Redesigning a minibinder against a Bacteroidales beta-D-galactosidase

The target is a Bacteroidales protein annotated as a beta-D-galactosidase, and the chain used here may be just one domain of it.

Target sequence: MIIDSLQNADLYYSINPYFKKAFEYLKTLNLANLAPSKTHVLGDAIIVNINEVKLKNKSDTKLEAHNKYIDIQIPLNAVESFGWKDRAECKDAEILDKEKDLQFFADKASTYFSLQAGEFVVFFPHDAHAPSVGEGVIKKIVIKILVENL

The binder is a 76-residue helical miniprotein.

Starting sequence: SLEEIMERNFEGLQRIARQFAAGKGGPESKEELIKTLEKIYARNFAIFYRLDPVEARRYEREFARRFDRLIARIRQ

This is the structural model for those sequences.
Amino acid sequence: MIIDSLQNADLYYSINPYFKKAFEYLKTLNLANLAPSKTHVLGDAIIVNINEVKLKNKSDTKLEAHNKYIDIQIPLNAVESFGWKDRAECKDAEILDKEKDLQFFADKASTYFSLQAGEFVVFFPHDAHAPSVGEGVIKKIVIKILVENL
Amino acid sequence: SLEEIMERNFEGLQRIARQFAAGKGGPESKEELIKTLEKIYARNFAIFYRLDPVEARRYEREFARRFDRLIARIRQ
Repeated sequence: MIIDSLQNADLYYSINPYFKKAFEYLKTLNLANLAPSKTHVLGDAIIVNINEVKLKNKSDTKLEAHNKYIDIQIPLNAVESFGWKDRAECKDAEILDKEKDLQFFADKASTYFSLQAGEFVVFFPHDAHAPSVGEGVIKKIVIKILVENL
Repeated sequence: SLEEIMERNFEGLQRIARQFAAGKGGPESKEELIKTLEKIYARNFAIFYRLDPVEARRYEREFARRFDRLIARIRQ
């Protein structure tokens, strides 16, 4: 997994051919006044979700992972904490939901970390993650980026 | 550049270690933290090699020494 600030997003344009397009789309938005939405910026290759989410206690969260997509997660207006575990270390996998590209794990996260507003984390298919840990309601962006030959 | 990405990634590992040291959650022990950081480091270097194997090879020894020092500090 990779953690940085939106101010440094251009460093990551070489990781996947769709990163540049995704982050440049975000620059067209007024991040202070976003409504919840789901936008297909480039068909199924780049999907931008803007949501308000109620944060949860660690005990109420599950590890999840994706096969087809890289996740970029961005808290916009408050601190968000995340659980993480190496997917290869997970032992209690649930059935993969192929339509949602989503697999849950009952495993305990190996660690938790926090992001400030305007920071981002990149989760690859090998990164099992438990998002939305904390208190309160926050606004966040989740970008799904199609994996291309990583 | 890939060197800049590797630098930012290493700062991310240090941040996880600092959050643990500050009691902001995370693993229950230093040993679990060390195992976690080793997994993240190894996974991220595999990505760096896929992106640019020449640059990844060029800096791998430097980042490995820096990573070993980070682990040594956690054990203290």

The site takes in the target's N-terminus and the short helix carrying L11, Y12 and I15, a patch around W84, D86 and E89, and the strand from S110 to L115. It offers hydrophobic side chains, carboxylates and exposed backbone, and the binder meets them with its first two helices. Nothing here is measured in a lab: every structure and every effect comes from computational prediction. Each candidate is compared with the parent sequence, meaning the best design up to that point.

The first candidate is R15T+Q19L+R50F, and predicted binding is greatly reduced. In the parent sequence, binder R15 and Q19 both hydrogen-bond to the backbone of target S114, R15 forms a salt bridge with target E119, and R50 bonds to the backbone of target L150. The variant has no reliable docked position. Leucine and phenylalanine side chains cannot hydrogen-bond, and threonine is short and uncharged, so any of these replacements could be responsible.

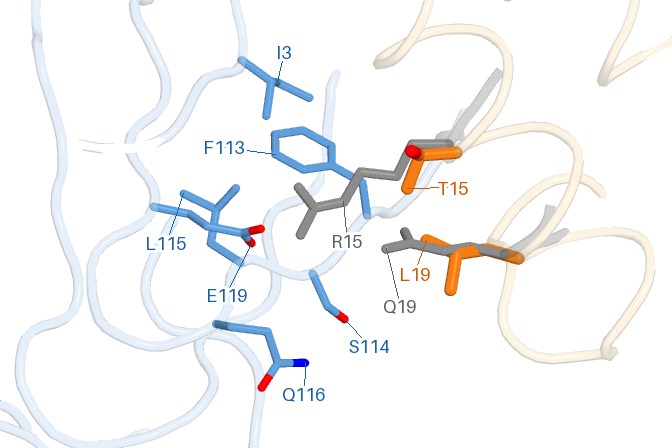
Q19L and R15T near target F113, S114 and E119, with old side chains in gray, new ones in orange and target residues in blue. Dashes in these pictures mark polar contacts in a single prediction; the text counts only contacts that most of the models share.

With Q19T alone, predicted binding is again sharply reduced. Binder Q19 lies against target F113 while bonding to the S114 backbone, and with threonine there the complex cannot be placed with confidence. Threonine is polar, but it is probably too short to span this gap, and its branching suits a helix poorly.

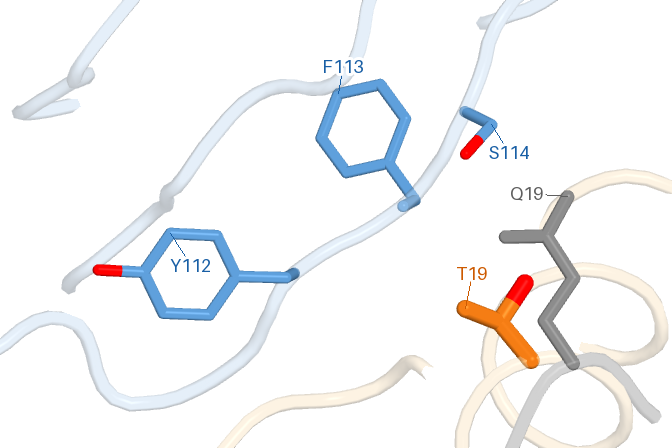
Q19T beside target Y112, F113 and S114.

I16V+Q19M+R50Q leaves predicted binding essentially unchanged. Binder M19 keeps the contact with target F113 but gives up the S114 bond, Q50 lets go of target L150, and position 16 remains marginal. New hydrogen bonds from the backbone of binder G25 to target T111 and Y112 may compensate. Set beside threonine, methionine suggests that reach matters at position 19.

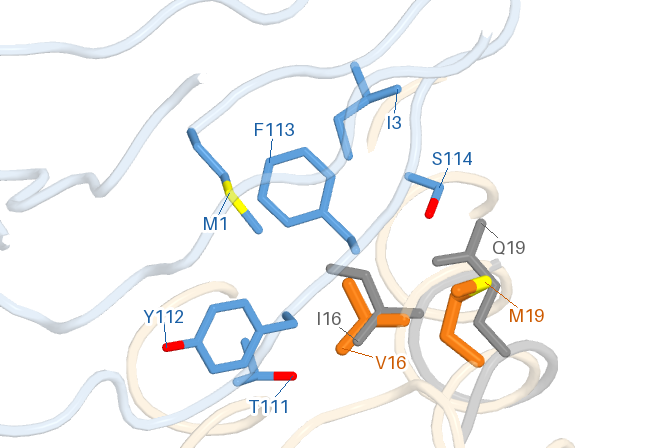
Q19M and I16V with target M1, I3 and T111 through S114.

For R8H, predicted binding is also about unchanged. Binder R8 forms a salt bridge with target D4 and rests against L11. Histidine turns the salt bridge into a hydrogen bond, keeps the L11 contact and reaches target N8, so a smaller polar partner for D4 appears to be enough.

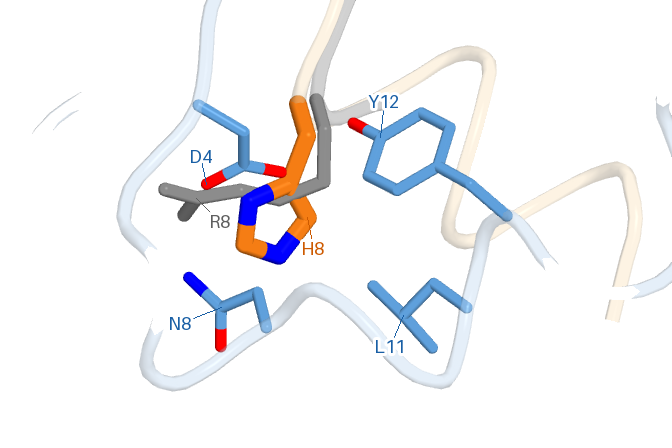
R8H among target D4, N8, L11 and Y12.

I40Y gives reduced predicted binding. Binder I40 sits against both M1 and W84 of the target. Tyrosine stays on M1 and adds a hydrogen bond to its backbone, but it loses W84. The likely lesson is that the hydrophobic fit against the tryptophan is worth more than the extra bond.

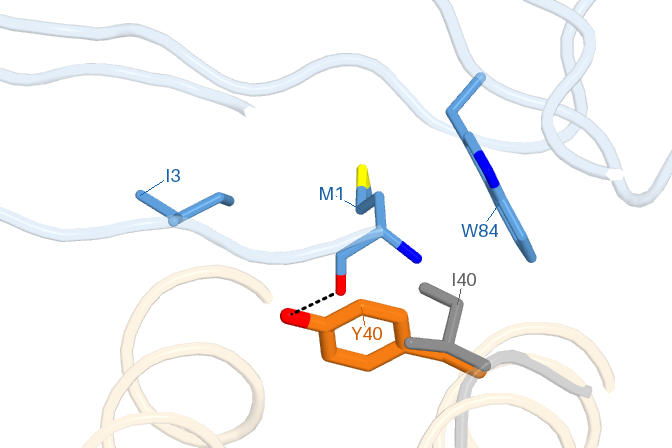
I40Y next to target M1, I3 and W84.

Next comes N9Q+R15Y+L51Q, where predicted binding is strongly reduced and no dependable complex emerges. Binder N9 only grazes the target's N-terminus in the parent sequence, whereas R15 holds target S114 and E119, and L51 covers target I15. Tyrosine cannot supply the salt bridge, and glutamine is a polar partner for an isoleucine. Either loss might explain the result.

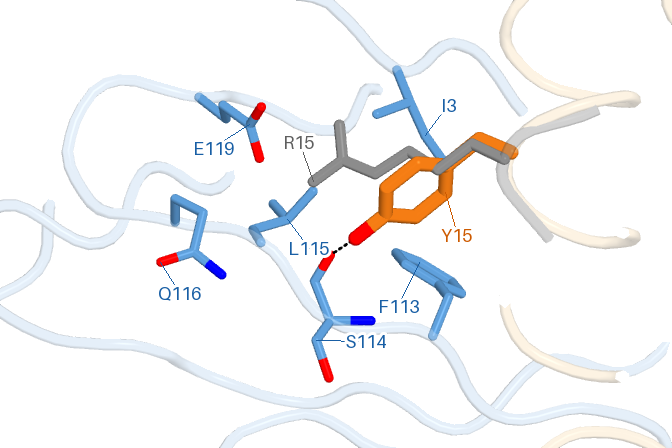
R15Y facing target F113 through Q116 and E119.

Under R8L+G26P+R50K, predicted binding is reduced by a wide margin, with the binder's placement again uncertain. Leucine offers no polar partner to target D4, and lysine may not reproduce the bond from binder R50 to target L150. Proline also constrains a flexible binder loop that skirts target T111 and Y112. These effects cannot be separated here.

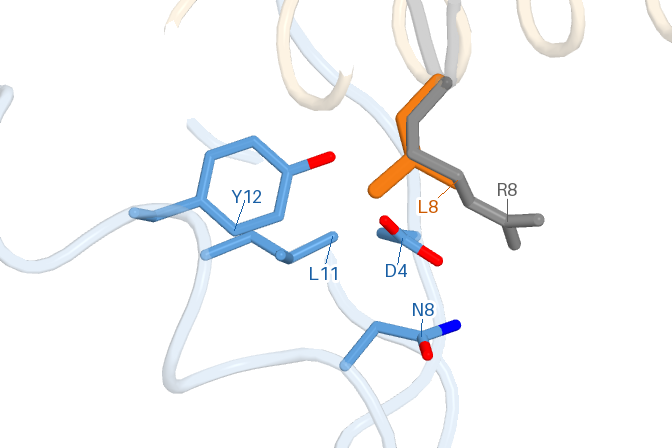
R8L near target D4, N8, L11 and Y12, with the variant laid onto the earlier design's pose.

K39L+I40P+R43E brings a large reduction in predicted binding. In the parent sequence, binder K39 pairs with target E89, R43 pairs with target D86, and I40 contacts W84. The variant yields no trustworthy arrangement, which is chemically unsurprising: it removes one positive charge, reverses another opposite an aspartate, and puts a proline in the middle of the second helix.

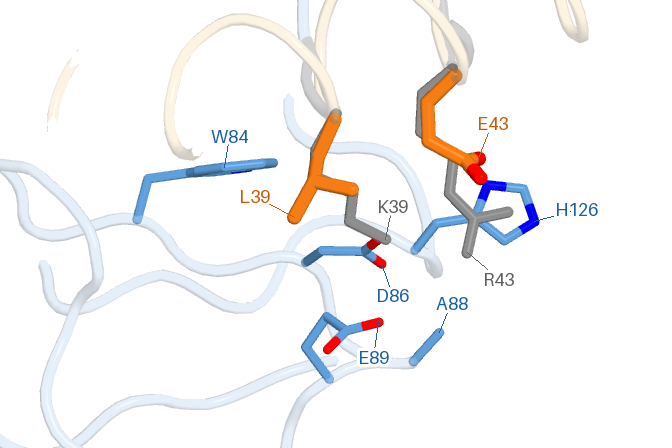
K39L and R43E opposite target W84, D86, E89 and H126.

With Q19E, predicted binding is greatly improved, and this candidate becomes the parent sequence. Glutamate keeps glutamine's length, its contact with target F113 and its bond to the S114 backbone. Elsewhere, binder R8 loses its contact with target L11, and binder I47 its contact with H126. The contacts do not account for the gain, though a carboxylate may accept a backbone hydrogen bond more strongly than an amide does.

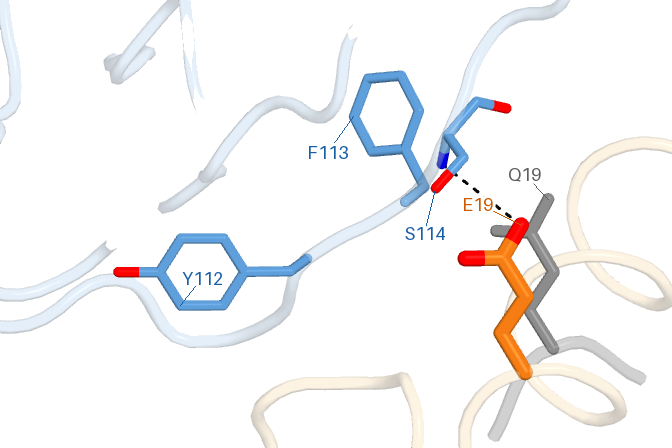
Q19E alongside target Y112, F113 and S114.

For R8V+N9F+T36L, predicted binding is reduced, and the binder docks differently. Binder position 8 leaves target D4 for W84 and D86, position 9 leaves target I2 and only brushes M1, and position 36 moves from target W84, S110 and T111 to L11. Swapping polar side chains for hydrophobic ones may remove the interactions that specify the original orientation.

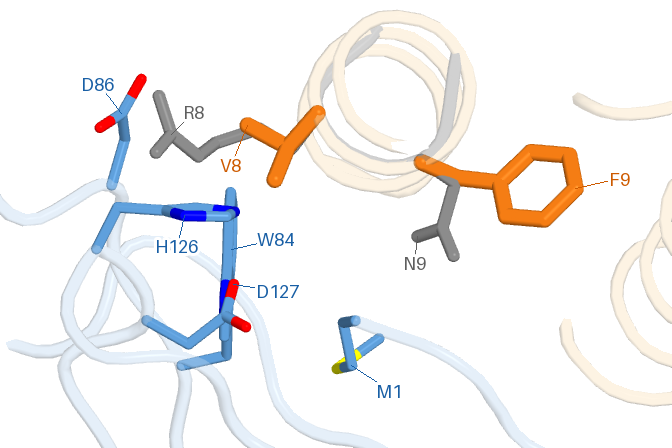
R8V and N9F near target M1, W84, D86 and H126, with the old binder laid onto the new pose.

F20Q+G26D+E32I shows improved predicted binding and is carried forward as the parent sequence. Binder F20 has no consistent contact, but Q20 lies against target Y112 and hydrogen-bonds to its backbone. D26 is clear of the target, and I32, like the glutamate before it, only skims target S110. Binder I16 takes over the contact with target F113 from E19, T36 gains a bond to S110, and P27 leaves T111. The new backbone bond from Q20 is an appealing explanation, though no variant isolates it.

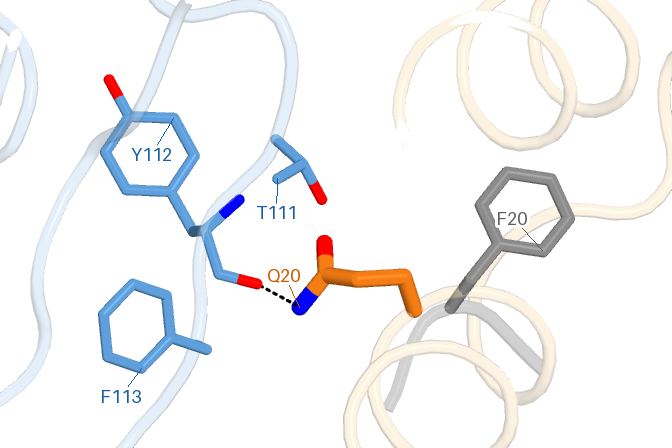
F20Q by target T111, Y112 and F113.

With E4L+Q20K+R50H, predicted binding is heavily reduced. Binder L4 keeps the contact with target L11, and H50 reaches target L150, which R50 no longer steadily touches in this parent sequence. The conspicuous change is at binder position 20, where lysine loses the Y112 bond and sits near target K58. That loss and the repulsion between like charges are plausible causes.

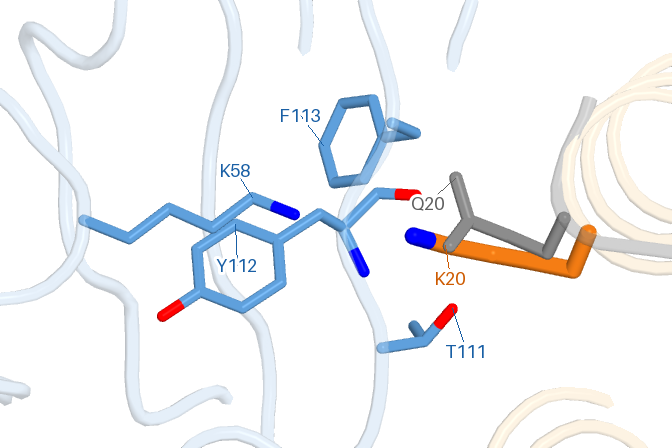
Q20K with target K58 and T111 through F113.

R8A+R15W+E19Q leads to reduced predicted binding and a different docking geometry. The salt bridges to target D4 and E119 disappear, as do the bonds to the S114 backbone. Binder A8 ends up by target M1 and W84, W15 settles on target I70, F124 and L150, and Q19 just reaches L150. The tryptophan finds a hydrophobic surface, but that apparently does not make up for the polar contacts lost.

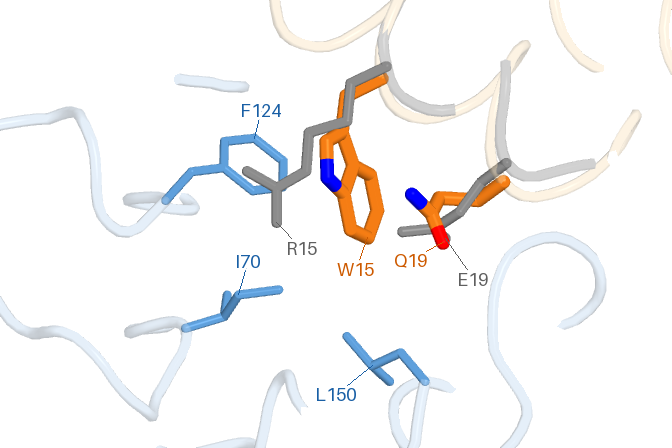
R15W and E19Q near target I70, F124 and L150, with the old binder laid onto the new pose.

In R8F+Q20E+I40V, predicted binding is much reduced. Binder F8 contacts target I3 and D4 without a salt bridge, E20 keeps the Y112 bond and adds one to T111, and V40 still touches target M1 and W84. Farther off, binder N9, N44 and I47 gain contacts at target I2 or I3, while the bonds from binder E19 to S114, T36 to S110 and N44 to M1 are lost. The interface seems to shift, so replacements that look harmless locally may cost bonds elsewhere.

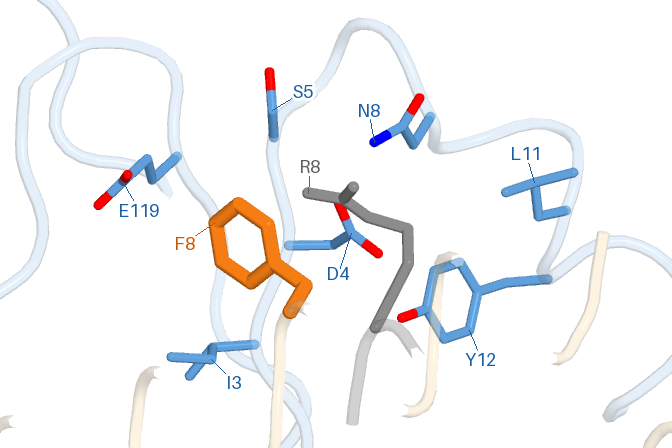
R8F amid target I3, D4, N8, L11 and Y12.

After E4R+T36S+N44L, predicted binding is improved, making this the new parent sequence. Binder R4 rests on target L11 as the glutamate did. S36 keeps threonine's hydrogen bonds to target S110 and its contacts with W84 and T111, while L44 gives up the bond to the target's M1 backbone. The gains lie elsewhere: binder N9 contacts target I2 and bonds to Y12, and K39 adds a contact with target D86. The helices may seat a little better, but no single replacement can be credited.

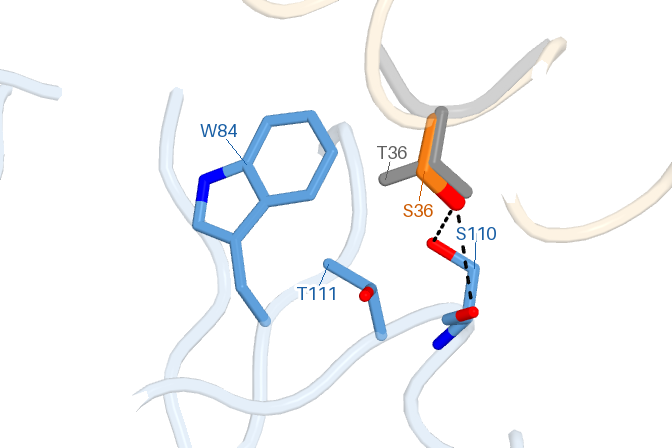
T36S against target W84, S110 and T111.

I40E+R43H+L51F has reduced predicted binding. Binder E40 keeps target M1 and W84 and bonds to the M1 backbone, but brings a negative charge close to target D127. H43 holds target D86 by a hydrogen bond in place of the salt bridge, and F51 spreads over target S14 and I15. Binder I5 also reaches I15, while S36 loses T111 and its bond to the S110 backbone, and K39 leaves W84. A less positive binder face probably suits this acidic patch poorly.

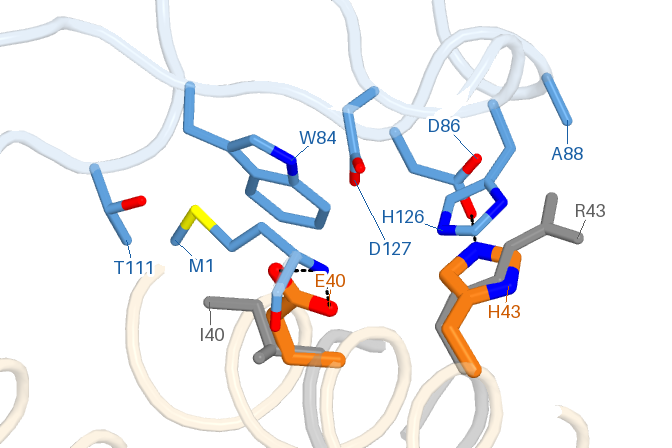
I40E and R43H near target M1, W84, D86, H126 and D127.

With I16V alone, predicted binding is effectively unchanged, and the parent sequence stands. Binder I16 leans on target F113, whereas the shorter valine makes only glancing contact with it and nearby residues. That contact therefore seems to contribute little.

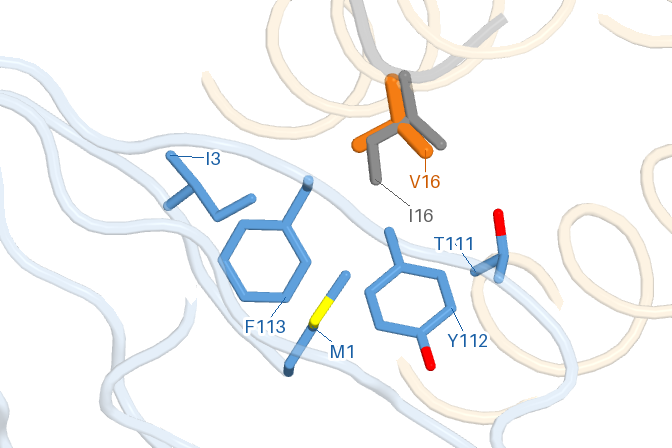
I16V with target M1, I3 and T111 through F113.

The best design overall carries E4R+Q19E+F20Q+G26D+E32I+T36S+N44L. Its predicted binding is greatly improved over the start, and its interface is modelled with confidence.

Final sequence: SLERIMERNFEGLQRIAREQAAGKGDPESKEILIKSLEKIYARLFAIFYRLDPVEARRYEREFARRFDRLIARIRQ

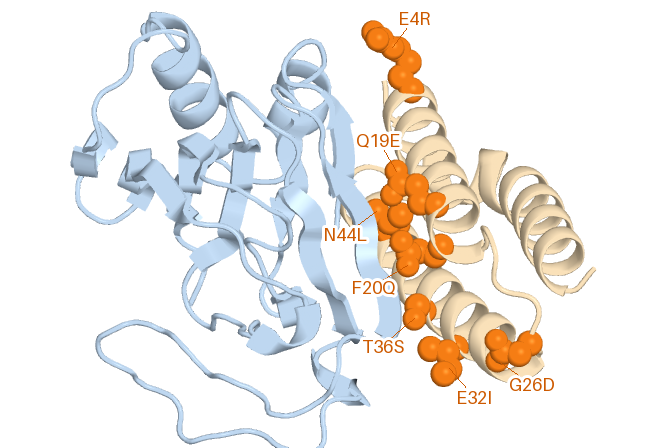
The whole final complex, with the target in pale blue, the binder in pale orange and side chains that differ from the start as orange spheres.

The predictions favor a binder that hydrogen-bonds along the target's S110 to S114 strand. The clearest preference is for glutamate at binder position 19, reaching the S114 backbone. Glutamine at 20 bonds to the Y112 backbone, a small hydroxyl side chain at 36 engages S110, and arginine at 15 holds both S114 and E119, although these are tested only in combinations.

Around that strand, the favored designs answer the target's carboxylates with binder K39 at E89, R43 at D86, and arginine or histidine at position 8 beside D4. Binder I40 fits against target M1 and W84, while I5, I47 and L51 cover target L11 and Y12, F124, and I15 respectively. Position 16 accepts isoleucine or valine, and position 50 needs no steady contact.

The predictions argue most directly against threonine at binder position 19 and tyrosine at 40. The combined replacements also caution against a positive charge near target K58, acidic residues facing D86 or D127, proline within the second helix, and hydrophobic substitutes for the arginines at 8 and 15.